Client: The target is a winged helix-turn-helix domain-containing protein from Actinomycetes, possibly just one domain of it: MPPAPFRAQRSPSDRPCQSKHAPANIHLQVLEAGVDEDIPTGDELVALLATLASPHRMRVVAALAGGRNYVSQLARDLGISRALLQVHLKKLEASGLVVSSLEVSEDGKAMNYYELVPFSVRLTPETIERASATLTP

The starting nanobody, numbered sequentially along its chain, is: QVQLVESGGGLVQPGGRLRLSCAASGFSSPPQIMQWYRQSPGTERELVAAIYLDGDKTDYGDSVKGRFTISRDNAKTTVYLEMNSLKPEDTATYYCSALKIGVTYWGRGTQVTVSS

The predicted pose of the binder on its target:
């Protein structure tokens, strides 16, 4: 069960989405085809961007990029109170960016940990145009 | 419009079993993680089980490990929770959730009551 090591680039697509044209170079081909890109709706993208528009939440995401962590240790690593961290973790969780789990340590204590949900979103005028087509009034 | 609809709850005696279903519709792409949570009056909600879209990875709360099994259908639109050896402590409202990047979606819940 472990969280699969985050390999943001584990190839959920096992091949390029457009294959077989003579690509200019393999690096460009891999970037286009091997990136496991999330495609949110307009409303989902707005919520994602609103959630990430916070230095604290960006630092939480960065701290979890190296692996899951327990709430008490994560607060120490970030130099903020546990209460403030919990506010930010709740917002990240509401946006589907982290999951929580409870584990029992070797000495029998219940430990609450958080882990990133891997994501990769490309922001360009073109992806925003596509997402905007699904915005609700 | 995204919908998550739970079903299969009810009243069951201790030691009994139930199977919950969560039917998901309206997603433009499959959610990354589907989860079951539960909440009893006066308590915080508790993660029961999770199933990941890629690789069929699952996770369970310690209180239900070995008794509950999460699974999904091949179309990845329905998630199940098989609950065995039910105890009075399992009495709760069970909620389905779906984690899409940007938004976590929730169902309305289904009641499970374990009582003799």

Consultant: Every structure and outcome here is computed, so the verdicts reflect predicted interfaces rather than measured affinities.

Client: What happens with Lys57→Val and Thr104→Arg? In CDR2, Lys57 forms a salt bridge with target Glu115; in CDR3, Thr104 hydrogen-bonds to the target backbone at Glu93, Ala94 and Gly96.

Consultant: Predicted binding is weaker, and no reliable pose emerges. Valine cannot form the salt bridge, and arginine lacks threonine's short-reach hydroxyl; either could matter.

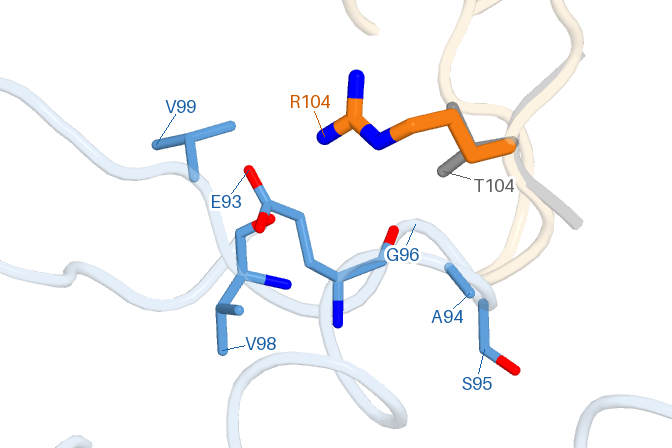
Thr104→Arg overlaid on the earlier pose near target Glu93 to Gly96, with the old side chain gray, the new orange and target residues blue. Throughout, dashed lines are the polar contacts of just the one model drawn; some don't hold up in repeat predictions, and the text doesn't count them.

Client: And Asp59→Glu with Gly102→Asn? CDR2's Asp59 grazes target Ser101, while the backbone of CDR3's Gly102 hydrogen-bonds to target Ser95.

Consultant: Predicted affinity is much lower, with no dependable placement. A side chain at 102 may crowd that close backbone approach, though Asp59 changes too.

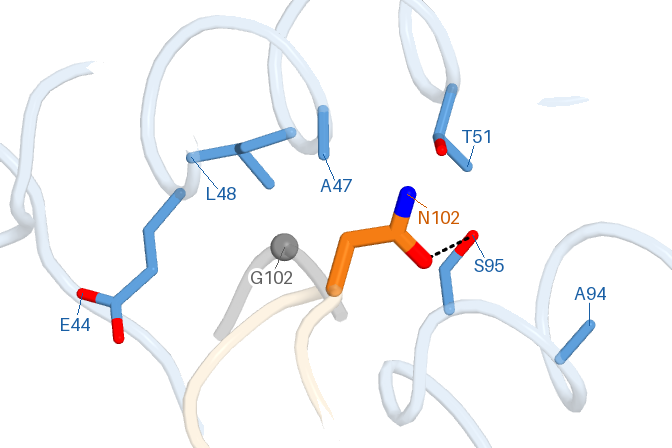
Gly102→Asn near target Glu44, Leu48 and Ser95.

Client: What about Tyr52→Asn and Asp54→Asn in CDR2? Tyr52 brushes target Val99 and Glu115; Asp54 has no consistent partner.

Consultant: This variant is inferior by the score, and its pose is uncertain. Such sparse original contacts don't explain the decline.

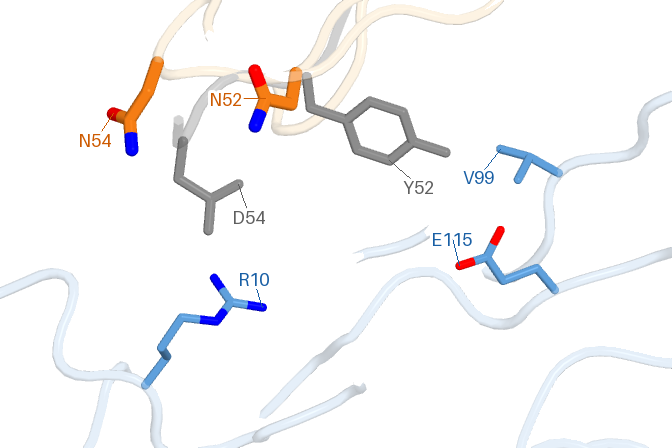
Tyr52→Asn and Asp54→Asn overlaid on the earlier pose near target Arg10, Val99 and Glu115.

Client: Take Gln35→Trp with Val103→His. CDR1's Gln35 skims target Val99; CDR3's Val103 rests against target Glu44 and bonds backbone-to-backbone with Ser95.

Consultant: The pair is predicted to be very harmful, leaving no trustworthy pose. Both substitutions add bulky rings, perhaps more than the interface can accommodate.

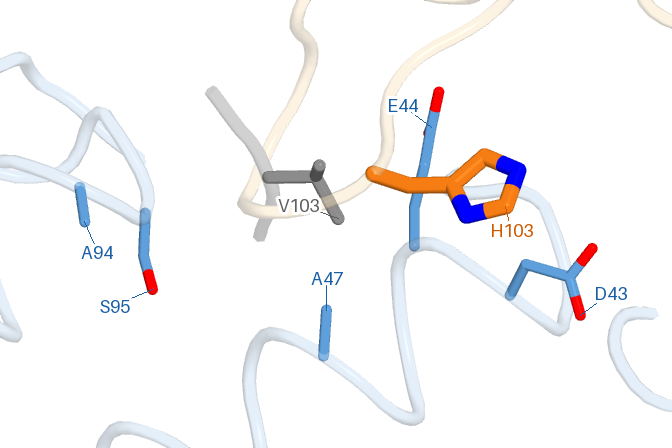
Val103→His near target Asp43, Glu44 and Ser95.

Client: How about Leu99→Thr alone? This CDR3 leucine lies against target Gly96.

Consultant: Predicted binding is far weaker, without a credible pose. Glycine leaves its backbone exposed, and the shorter, more polar threonine probably covers that surface poorly.

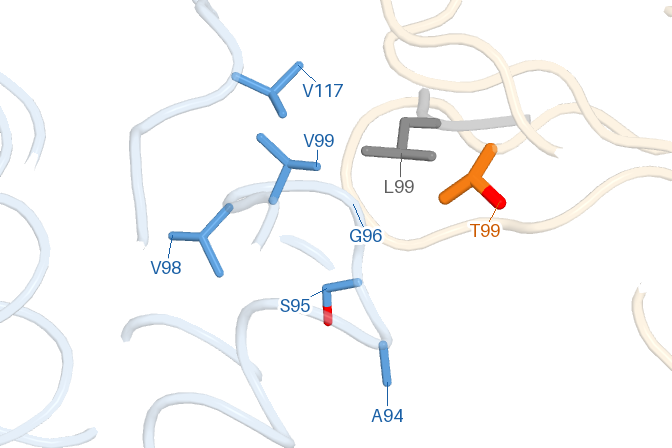
Leu99→Thr near target Ser95, Gly96 and Val98.

Client: And Lys57→Tyr with Leu99→Trp, replacing the binder's partners for target Glu115 and Gly96?

Consultant: I expect a much weaker binder, and the pose is again unresolved. Alongside the threonine result, this suggests position 99 needs leucine's particular shape, but losing Lys57's charge could also contribute.

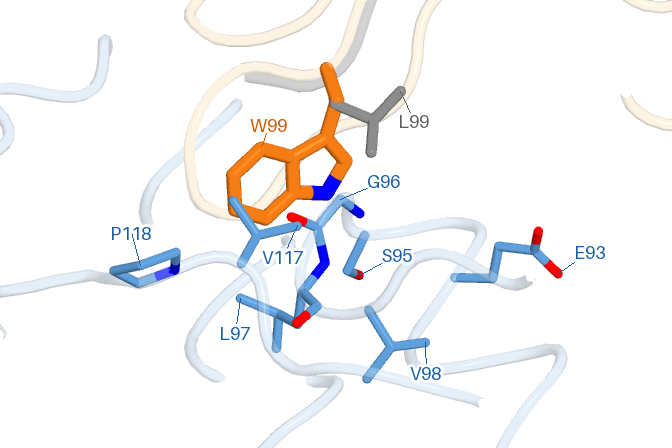
Leu99→Trp overlaid on the earlier pose near target Gly96, Leu97 and Val117.

Client: What does Lys100→Arg do? In CDR3, Lys100 forms a salt bridge with target Glu44.

Consultant: Predicted affinity is higher, so this variant replaces the starting design as the current lead. Arg100 keeps the bridge, presses against Glu44 and adds a hydrogen bond to target Ile39's backbone. Its broad guanidinium group likely lets it serve both partners at once.

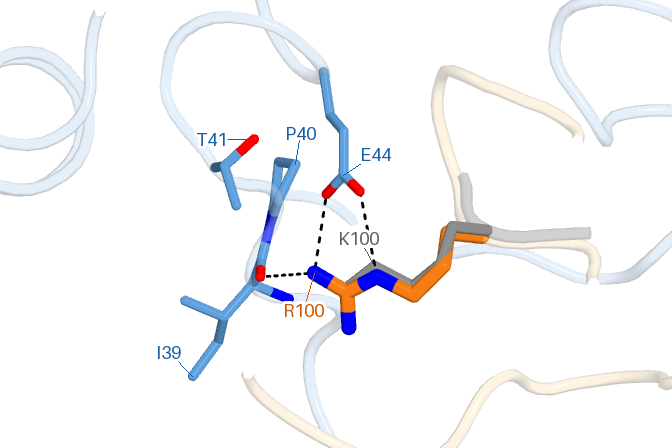
Lys100→Arg near target Ile39 and Glu44.

Client: Consider Gln32→Lys in CDR1. In the current lead, Gln32 hydrogen-bonds to target Asp38 and the backbone of Pro118.

Consultant: Predicted binding is much stronger, and Lys32 is carried forward. It retains the Pro118 bond and forms a salt bridge with Asp38. That charge pairing apparently outweighs binder Ile101's lost contacts with target Pro40 and Val121.

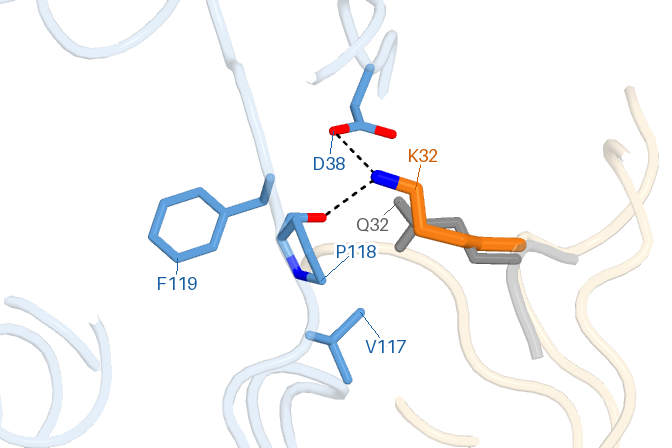
Gln32→Lys near target Asp38 and Pro118.

Client: And Arg100→Tyr, where the arginine engages target Glu44 and Ile39?

Consultant: That is far inferior by the score and yields no convincing pose. Tyrosine cannot pair charges with Glu44, and its rigid ring may also fit badly.

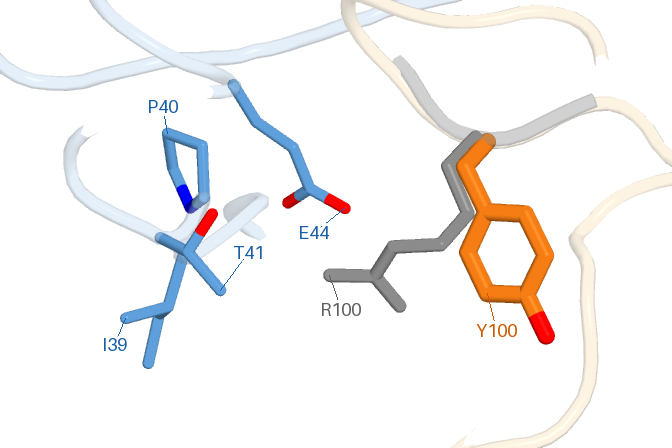
Arg100→Tyr near target Ile39 and Glu44.

Client: What about Ser28→Thr and Ile33→Val in CDR1? Ser28 only just reaches target Thr41, and Ile33 leans on target Val117.

Consultant: Together they are predicted to be helpful, and both join the current lead. Thr28 grazes target Ile39 and Thr41, while Val33 stays against Val117. Binder Lys32 now also touches Val117, and Lys57's bridge to target Glu115 reappears. The binder may settle more snugly, though neither substitution can be credited separately.

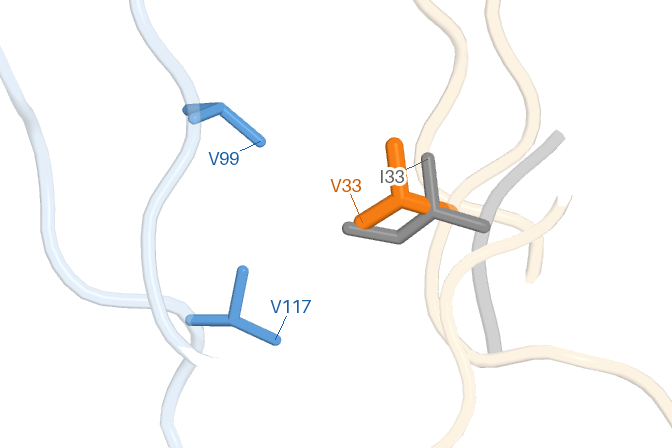
Ile33→Val near target Val99 and Val117.

Client: How does Arg100→Ser fare, changing the residue that bonds to target Glu44 and Ile39?

Consultant: Predicted affinity is lower. Ser100 makes only glancing contact with target Glu44, Ser95 and Gly96. Short and neutral, it loses both the salt bridge and the backbone bond, which plausibly explains the drop.

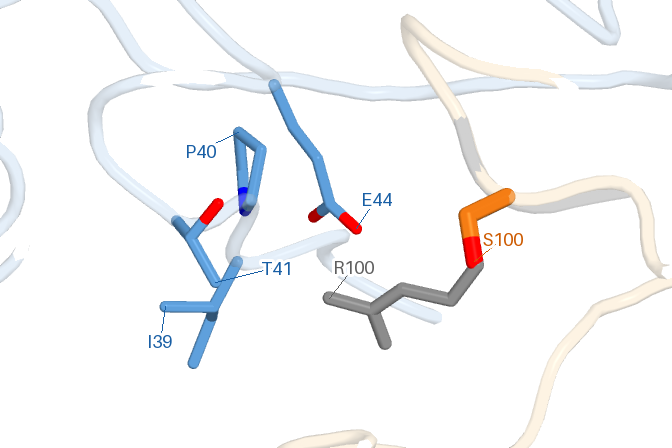
Arg100→Ser near target Ile39 and Glu44.

Client: And Tyr52→Phe with Ile101→Val? Tyr52 lightly touches target Val99 and Glu115; CDR3's Ile101 nestles among target Asp38, Leu48, Leu97 and Phe119.

Consultant: This variant is expected to be a stronger binder and becomes the current lead. Phe52 keeps the same faint contacts, and Val101 keeps all but Leu97. Valine may sit more comfortably in this mostly hydrophobic patch, but the contacts don't reveal which substitution helps.

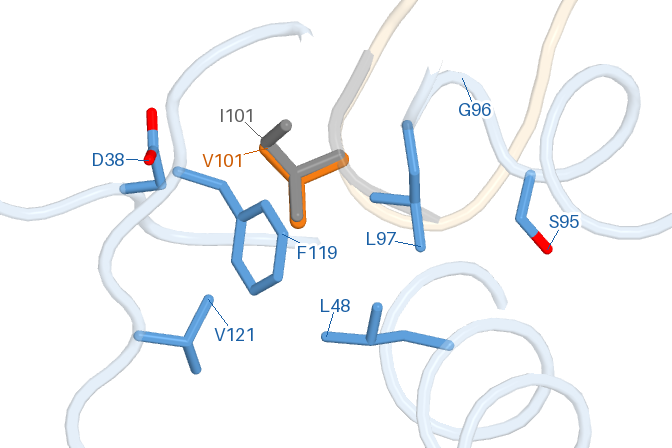
Ile101→Val near target Leu48, Leu97 and Phe119.

Client: What of Phe52→Lys with Arg100→Lys? Phe52 skirts target Val99 and Glu115, while Arg100 holds target Glu44 and Ile39.

Consultant: Predicted binding is weaker. Lys52 gains a salt bridge to target Glu115, but binder Lys57 loses its own, so the charges may simply trade places. Lys100 retains Glu44 but drops the Ile39 bond, consistent with arginine's earlier advantage. Binder Thr28 moves against target Thr41, while Lys32 and Leu47 lose their packing against target Asp38 and Ser101, respectively.

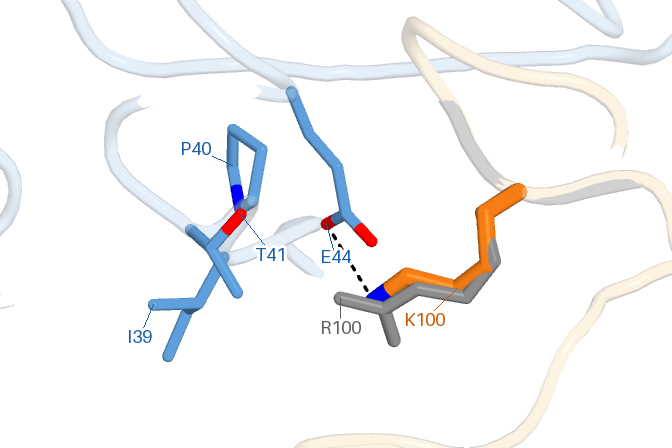
Arg100→Lys near target Ile39 and Glu44.

Client: How about Val101→Leu with Val103→Ile? Val101 contacts target Asp38, Leu48 and Phe119; Val103 touches target Glu44 and shares a backbone hydrogen bond with Ser95.

Consultant: Predicted affinity is far lower. Leu101 loses Leu48, and Ile103 picks up target Asp43 but gives up the Ser95 bond. Binder Lys32 also stops packing against Asp38, although Thr104 adds a bond to target Ala94's backbone. One or both larger side chains probably nudge CDR3 out of position.

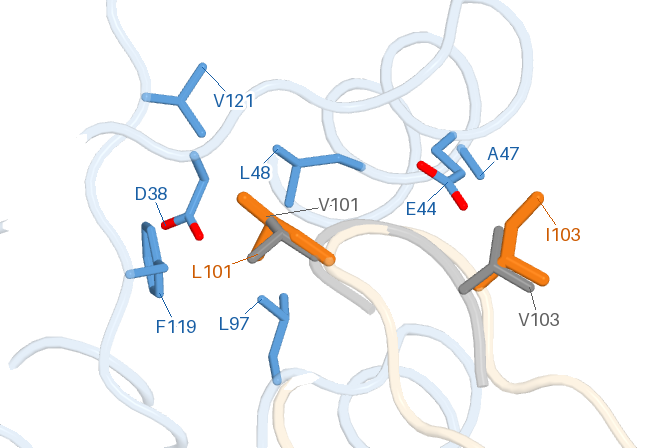
Val101→Leu and Val103→Ile near target Glu44, Leu48 and Phe119.

Client: And Lys32→Thr? Lys32 lies against target Asp38 and Val117, forms a salt bridge with Asp38 and hydrogen-bonds to Pro118's backbone.

Consultant: The substitution is predicted to be harmful. Thr32 keeps only Val117, presumably lacking the reach and charge for the rest. Binder Val101 gains contacts with target Pro40 and Val121, but these don't appear to compensate.

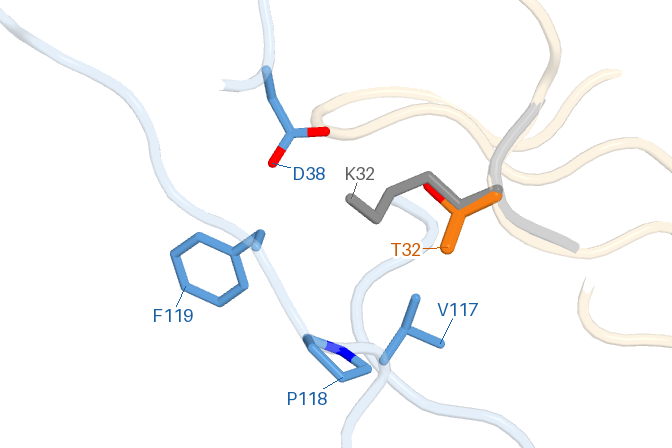
Lys32→Thr near target Asp38, Val117 and Pro118.

Client: Which design is best overall, and what does this target want?

Consultant: The current lead, carrying Ser28→Thr, Gln32→Lys, Ile33→Val, Tyr52→Phe, Lys100→Arg and Ile101→Val, is far superior to the start by the score, with a confidently predicted interface: QVQLVESGGGLVQPGGRLRLSCAASGFTSPPKVMQWYRQSPGTERELVAAIFLDGDKTDYGDSVKGRFTISRDNAKTTVYLEMNSLKPEDTATYYCSALRVGVTYWGRGTQVTVSS

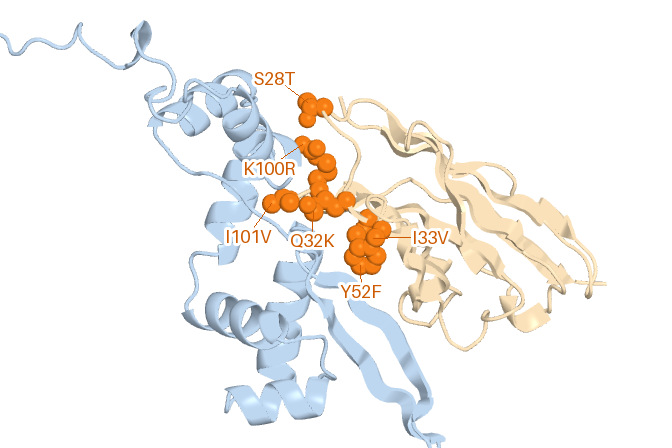
The final complex, with the target pale blue, the binder pale orange and side chains differing from the start as orange spheres.

Consultant: The predictions favor long, positively charged side chains that meet both a target acid and nearby backbone: Lys32 for target Asp38 and Pro118, and Arg100 for target Glu44 and Ile39. Single substitutions support both. Binder Lys57 pairs with target Glu115, though it is never varied alone.

They also favor a compact CDR3 fitted to the end of the target helix around Ala94 and Ser95. Binder Leu99 covers target Gly96, Val101 meets target Leu48 and Phe119, and Gly102, Val103 and Thr104 hydrogen-bond to the target backbone. Around these, binder Val33 rests on target Val99 and Val117, while binder Tyr37 and Tyr105 bond to target Glu93 and Glu44, respectively.

By these predictions, avoid neutral residues at binder positions 32 and 100, and keep leucine at 99. Be wary of added bulk from 101 through 104, although that evidence comes only from paired substitutions.